# Tuning a helical minibinder for a Bacteroidota response regulator

The target is a response regulator from Bacteroidota, possibly just one domain of it: MEVSIYWSIKSKQYYQYLFYLYRLIWKPIKKLLFIDDEPSLLELAPLMFDEYEVLASNAAGSILNLIEKFNPDIILLDIFMRMGGGLDICQTIKSHPKYASIPVLLMTAGTIKEEFYQYGADGIIEKPFDTPAVMMQISSLIE

The starting binder: MSAAERRRLRKKLREIHVEMTFLEEVGNYIDATGSDDQELIQALIQRAEELLSASISINIQLA

Backbone model:
Amino acid sequence: MEVSIYWSIKSKQYYQYLFYLYRLIWKPIKKLLFIDDEPSLLELAPLMFDEYEVLASNAAGSILNLIEKFNPDIILLDIFMRMGGGLDICQTIKSHPKYASIPVLLMTAGTIKEEFYQYGADGIIEKPFDTPAVMMQISSLIE
Amino acid sequence: MSAAERRRLRKKLREIHVEMTFLEEVGNYIDATGSDDQELIQALIQRAEELLSASISINIQLA
Repeated sequence: MEVSIYWSIKSKQYYQYLFYLYRLIWKPIKKLLFIDDEPSLLELAPLMFDEYEVLASNAAGSILNLIEKFNPDIILLDIFMRMGGGLDICQTIKSHPKYASIPVLLMTAGTIKEEFYQYGADGIIEKPFDTPAVMMQISSLIE
Repeated sequence: MSAAERRRLRKKLREIHVEMTFLEEVGNYIDATGSDDQELIQALIQRAEELLSASISINIQLA
């Protein structure tokens, strides 16, 4: 039961106060960029990560253009695309003066190697995904 | 809590946000016009209180 005893000030101030309180607790939906060339994973990513606004792409164009347009809070990036290139993409992001602060999680079906962190990765995810564990890694990086 | 319950609660939060955004627009209209429509003002307050309370409750469950 609310005990806002007063409306001794105008009722207009009260509803603006309610909106102010609401803005303090509202969490904007975080944006996740999912880069992989496997079509089935591109279709599944929005469903697997349904707490986020997901853009799934094979990055056929420029990764920097995707980042600029989508403005992601985190990037999940497959190492094993086409002729490789996932590590080079990670390095491109992490060397960029504007985008280097965006967390990048590399995805691999292979052995995790220390050299992946040398490309600037903020973490590594094994395929197939343990979705709860991946969600915890994401949360730790952007919350 | 189950994954399905978490998804339902997050969907509810999104629905609350849409309605709360609309209520803010109504409040801005009242402010801009200087309206003294007490029925509208009281309805706005009551609904904003309900949505804020629901949002707090859902955020606690999701924590």

All structures and binding changes here are a computational model's predictions, not measurements.

## Step 1: H17F, E24R, N59M

In the starting binder, our template for now, H17 hydrogen-bonds to the target's Y22 and rests against its Y22 and W26. E24 contacts target F19 and forms a salt bridge with target R23, while N59 grazes target I25.

The variant looks like a far worse binder in the prediction, so the template stays. No reliable pose emerges. Phenylalanine cannot make histidine's hydrogen bond, and arginine puts positive charge beside target R23; either could be responsible.

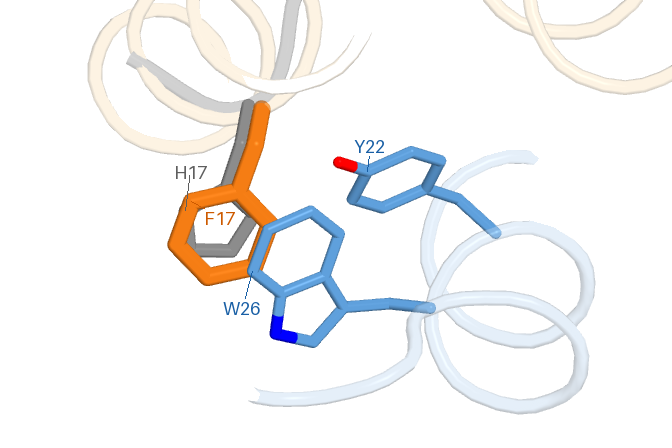
H17F overlaid on the template's pose near target Y22 and W26, with the old side chain gray, the new one orange and target residues blue. Each close-up shows one of several predicted models, with close polar atoms joined by dashes; the discussion ignores those that don't recur across predictions.

## Step 2: A4F, G27A, N59Y

A4 has no lasting target contact, G27 only skims target Y15, Q16 and F19, and N59 grazes target I25.

Seemingly, predicted affinity is higher, and this variant becomes the template. F4 meets target L47, A27 nestles against target Y15 and F19, and Y59 lies on target I25 while hydrogen-bonding to the I25 and K27 backbone. Each covers more nonpolar surface, which probably helps, though the credit can't be divided.

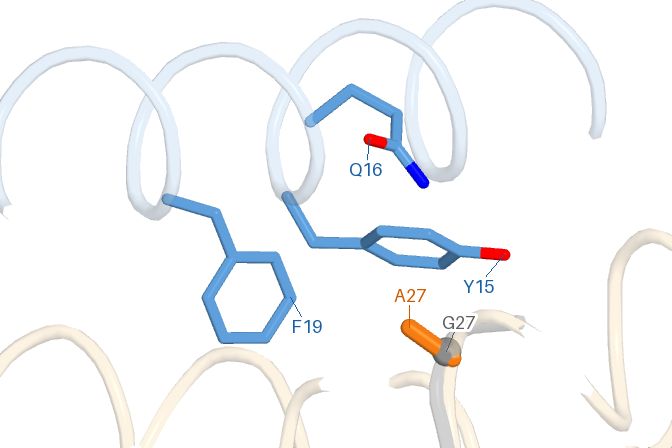
G27A near target Y15, Q16 and F19, with the old binder overlaid on the new pose.

## Step 3: R7K, I45G, Y59R

R7 leans on target P46, I45 covers target S11, Y14 and Y15, and Y59 holds the target backbone at I25 and K27.

What these mutations do, basically, is reduce predicted binding, so they are dropped. K7 still reaches target P46, and R59 keeps the bond to target I25 but not K27. G45 hardly touches anything. Glycine strips away nonpolar contact and tends to destabilize helices, making it a likely culprit.

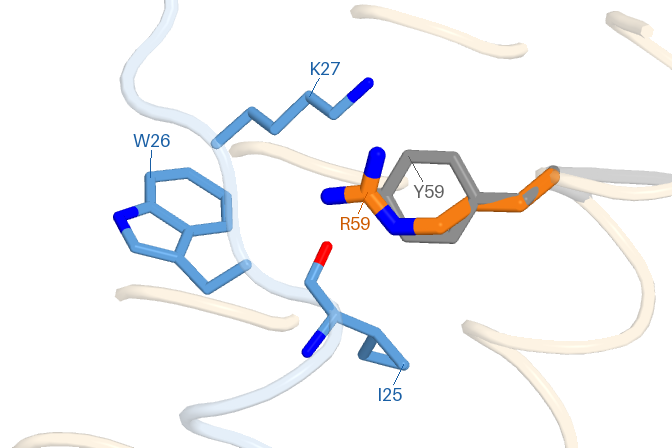
Y59R beside target I25, W26 and K27.

## Step 4: H17R, I45M, L52F

H17 bonds to target Y22, I45 sits on target S11, Y14 and Y15, and L52 rests on target L21, Y22 and I25.

The modelled variant looks like a much poorer binder than the template and is discarded. There is no dependable pose to inspect. Longer or bulkier side chains may not suit these already occupied sites.

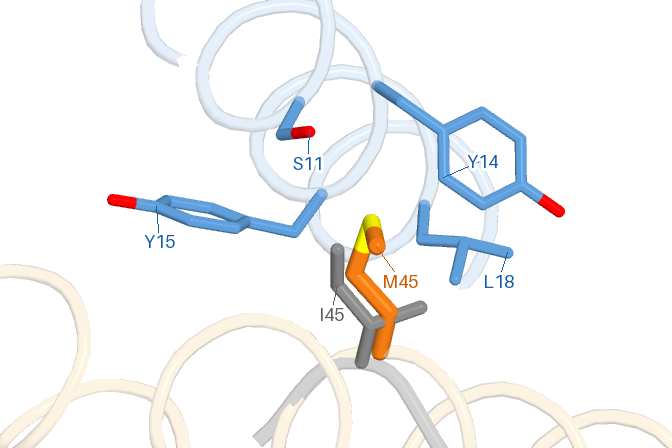
I45M with target S11, Y14, Y15 and L18.

## Step 5: H17L, E24R, Y59N

H17 bonds to target Y22, E24 pairs with target R23, and Y59 grips the target around I25 and K27.

Predicted affinity appears lower than the template's, so nothing carries forward. L17 still touches target Y22 and W26, without the hydrogen bond. R24 keeps contact with target F19 but sits near the like charge of R23, and N59 only brushes the target. Any of these losses could explain the drop.

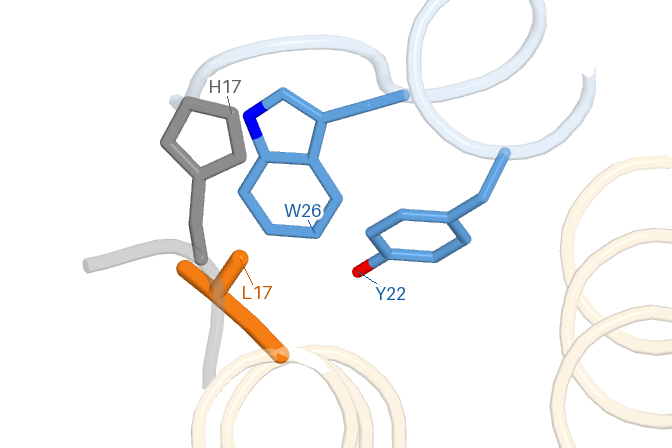
H17L against target Y22 and W26.

## Step 6: R10H, H17I

R10 lies along target D50 and E51, hydrogen-bonding to the D50 backbone. H17 sits against target Y22 and W26.

Basically, this pair cuts predicted binding sharply, and the template stands. The model finds no convincing pose. Histidine is shorter than arginine and mostly neutral, so it may suit the acidic patch poorly, while isoleucine cannot bond to target Y22.

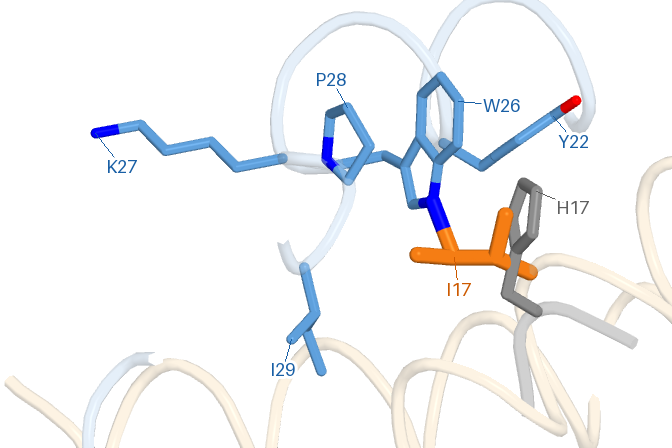
H17I near target Y22, W26, K27, P28 and I29.

## Step 7: L13F, E24W, E49K

L13 grazes target W26, E24 pairs with target R23, and E49 hydrogen-bonds to target Y14 while touching Y14 and L18.

This one looks far weaker in the model and is not kept. With no trustworthy pose, I can only suspect the added bulk or the loss of both glutamates' polar contacts.

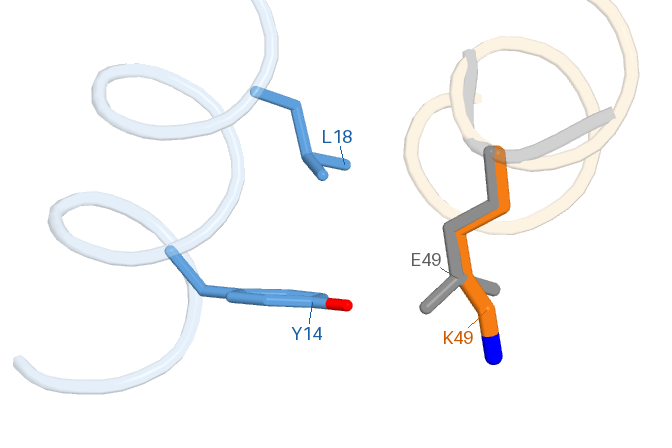
E49K overlaid on the template's pose beside target Y14 and L18.

## Step 8: H17E, D31V, L52W

H17 hydrogen-bonds to target Y22, and D31 to target Y15 and Q16. L52 covers target L21, Y22 and I25.

Computed affinity seems much lower, so the template is unchanged. The binder has no well-defined placement. Valine cannot replace aspartate's hydrogen bonds, glutamate brings charge to an aromatic patch, and tryptophan may be too big; their effects can't be separated.

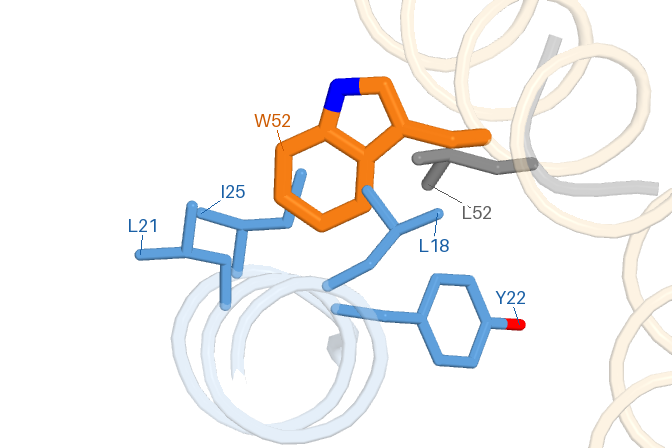
L52W among target L18, L21, Y22 and I25.

## Step 9: L44F, E49D, Y59H

L44 touches target Y15, E49 bonds to target Y14, and Y59 bonds to the target backbone at I25 and K27.

The net effect is to reduce predicted binding, and the set is dropped. F44 adds contact with target F19, but the shorter D49 barely reaches target Y14 and L18, and H59 loses the bond to target K27. Binder I41 also leaves target Y15. The losses apparently outweigh the gain.

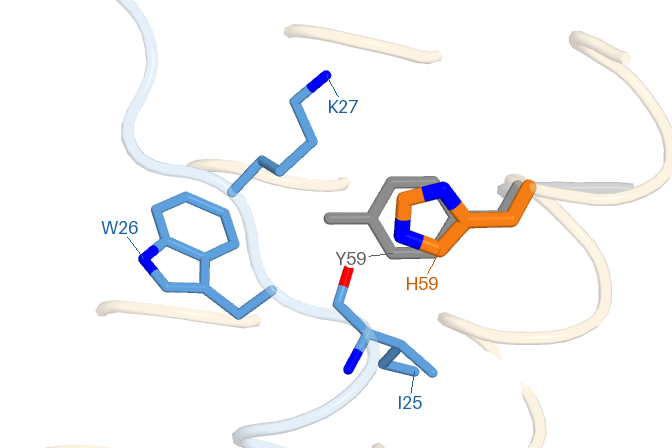
Y59H beside target I25, W26 and K27.

## Step 10: F4P, R7K, A48L

F4 rests on target L47, R7 on target P46, and A48 just brushes target L18.

The variant looks neither better nor worse in the prediction, so the template stays. P4 and K7 largely let go of the target, while L48 fills in against target Y15, L18 and F19. A gain in one place may offset a loss in the other.

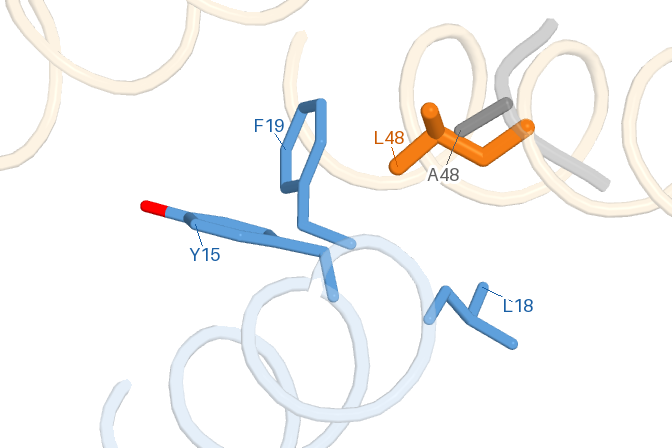
A48L facing target Y15, L18 and F19.

## Step 11: M20D, E24S

M20 lies across target F19 and Y22. E24 touches target F19 and pairs with R23.

Seemingly, modelled affinity is far lower, and neither mutation is kept. No credible pose is found. Aspartate would put charge against aromatic rings where methionine fits comfortably, and serine cannot form the salt bridge.

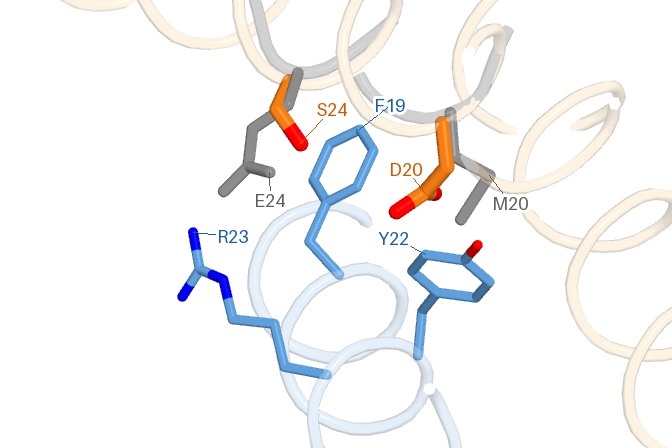
M20D and E24S overlaid on the template's pose near target F19, Y22 and R23.

## Step 12: H17V, L23K

H17 contacts target Y22 and W26, and L23 leans on target F19.

What the pair does is greatly weaken predicted binding, so it is discarded. The pose is too uncertain to read. Valine lacks histidine's ring and hydrogen bond, and lysine brings charge to a greasy contact, so both are suspects.

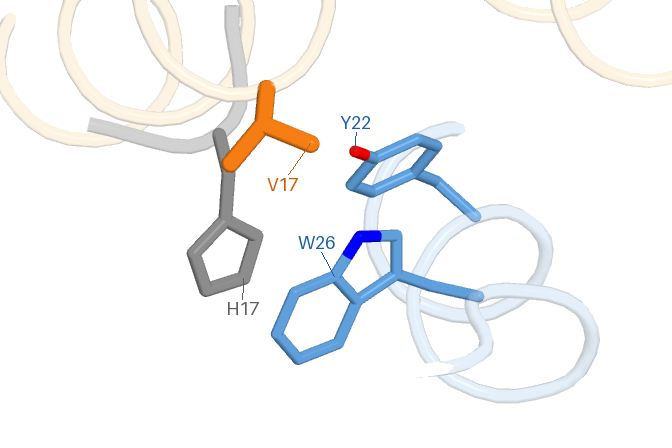
H17V near target Y22 and W26.

## Step 13: R14M, E49W

R14 touches target I29 and forms a salt bridge with target E53. E49 bonds to target Y14.

The variant looks about level with the template in predicted binding and is not adopted. M14 shifts to target W26, and W49 rests on target L18. Both polar interactions disappear, so either they are dispensable or nonpolar contact makes up for them.

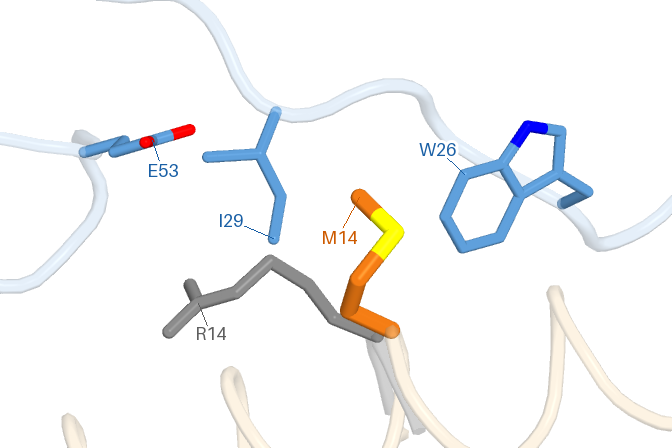
R14M with target W26, I29 and E53.

## Step 14: R7M, R14L

R7 touches target P46, while R14 contacts target I29 and pairs with E53.

Predicted affinity comes out higher, and this is the new template. M7 spreads over target P46, L47 and D50, and L14 sits on target I29 without the salt bridge. These nonpolar spots plausibly prefer uncharged partners, though neither mutation is tested alone.

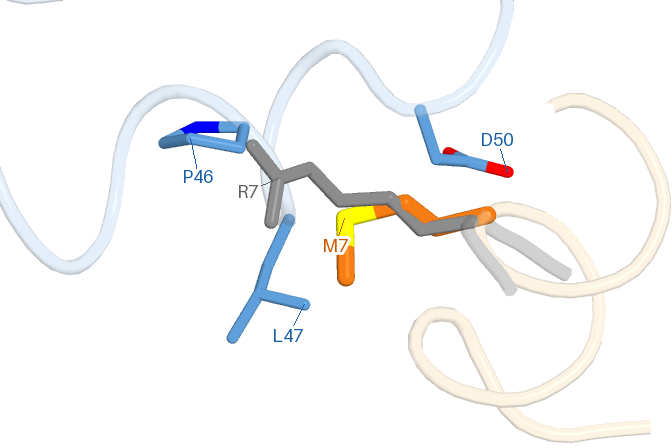
R7M against target P46, L47 and D50.

## Step 15: K12R, S55A

Binder K12 makes no consistent target contact, and S55 only skims target Y22 and I25.

Basically, these mutations leave predicted binding about where it was, so the template stays. R12 remains out of contact and A55 is just as marginal, as you might expect from conservative swaps outside the main interface.

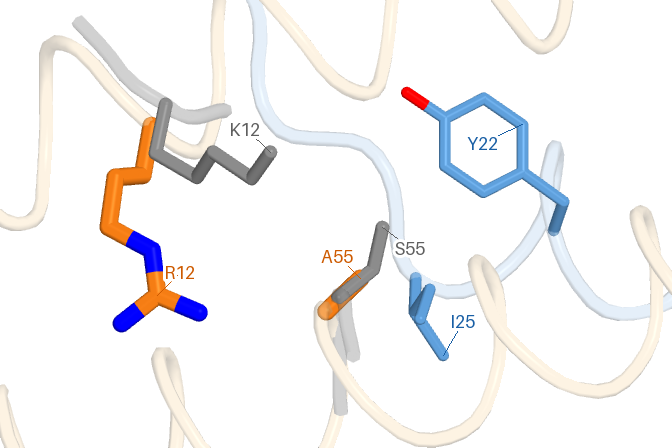
S55A and K12R, shown with target Y22 and I25.

## Step 16: V18P, I30M, L44V

V18 has no stable target contact, I30 touches target K12, and L44 touches target Y15.

The variant looks like a better binder in the model and becomes the template. M30 lies on target Y15 and makes a backbone hydrogen bond with target K12, while V44 reaches both target Y15 and F19. Binder A27 and N28 gain hydrogen bonds to target Y15 and Q16, respectively. A snugger fit around target Y15 may be the reason. Proline usually disrupts helices and P18 still makes no steady contact, so its role is unexplained.

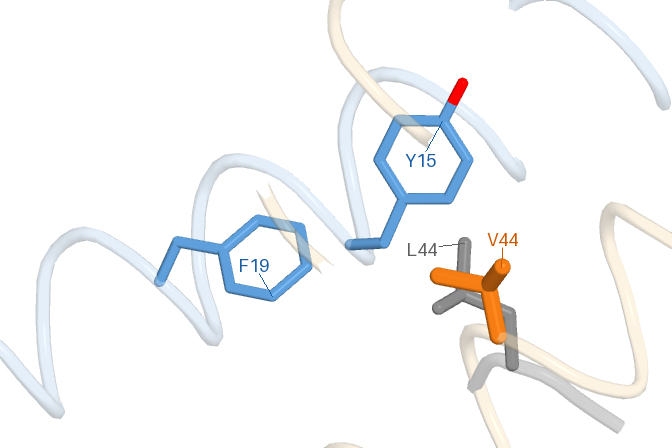
L44V against target Y15 and F19.

## Step 17: L13V, E24R, D36T

L13 grazes target W26 and I29, E24 pairs with target R23, and D36, in the binder's loop, hydrogen-bonds to target S8.

Seemingly, predicted affinity is far below the template's, and the mutations are dropped. V13 now rests on target W26, but R24 keeps only the F19 contact and T36 barely reaches target S8. The lost salt bridge and hydrogen bond are the likely costs.

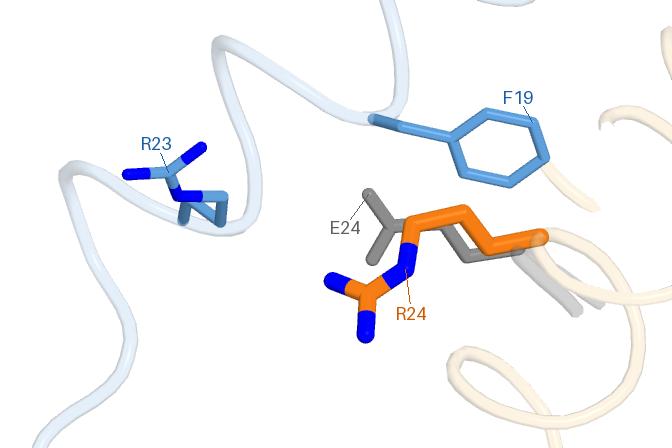
E24R beside target F19 and R23.

## Step 18: R10W, H17L, G34E

R10 forms a salt bridge with target D50 and bonds to its backbone. H17 bonds to target Y22, and G34 skims target K12.

Together, the mutations reduce predicted binding severely, so the template stands. W10 touches target I29 and E51 and keeps the backbone bond, but loses the salt bridge. L17 again lacks the bond to target Y22, and E34 gains nothing. Nonpolar contact seems a poor substitute here, and the loop may also miss glycine's flexibility.

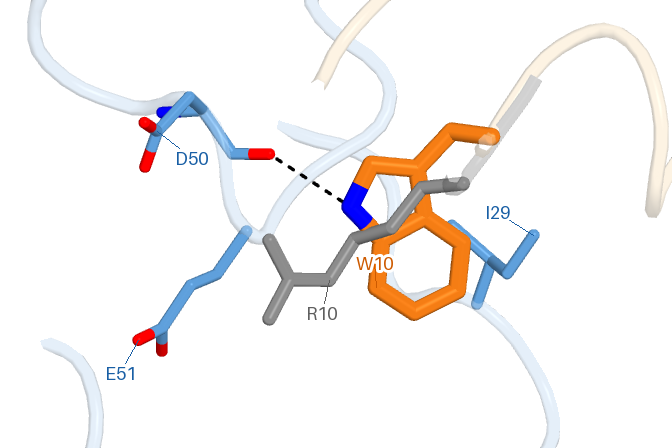
R10W among target I29, D50 and E51.

## The resulting design and what the target wants

The best design is the step 16 variant, carrying A4F, R7M, R14L, V18P, G27A, I30M, L44V and N59Y. It is predicted to bind far better than the starting binder, with a confidently modelled interface.

Its sequence: MSAFERMRLRKKLLEIHPEMTFLEEVANYMDATGSDDQELIQAVIQRAEELLSASISIYIQLA

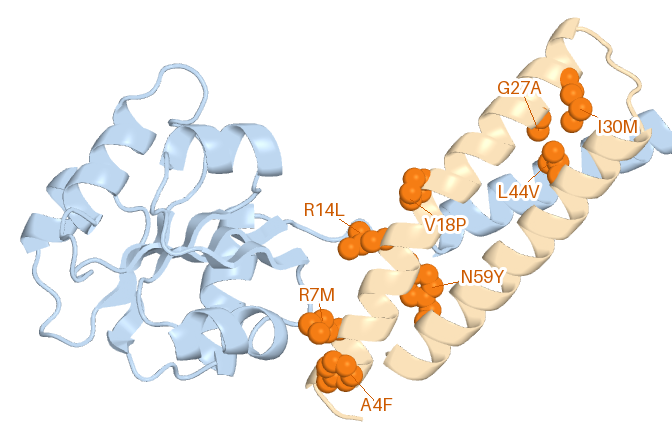
The whole final complex, with the target pale blue, the binder pale orange and side chains that differ from the start as orange spheres.

The predictions favor nonpolar cover for the target's exposed helical face of Y14, Y15, L18, F19, L21 and Y22. Binder M20, L23, A27, M30, I41, V44, I45, A48 and L52 supply it, mostly with small or medium side chains. At the edges, they favor nonpolar residues at binder positions 4, 7 and 14, against target P46, L47 and I29, and tyrosine at 59 against target I25 and the nearby backbone.

They also favor keeping particular polar partners: binder H17 for target Y22, E24 for target R23, R10 for target D50 and, less certainly, D31 for target Y15 and Q16. Every variant that replaces one of these fares worse, although always alongside other mutations. Binder positions 12 and 55 seem tolerant of mild changes, and 49 may accept tryptophan.

The things to avoid, on these predictions, are positive charge at binder position 24, charge at 20 or 23, glycine at 45 and large aromatics at 52.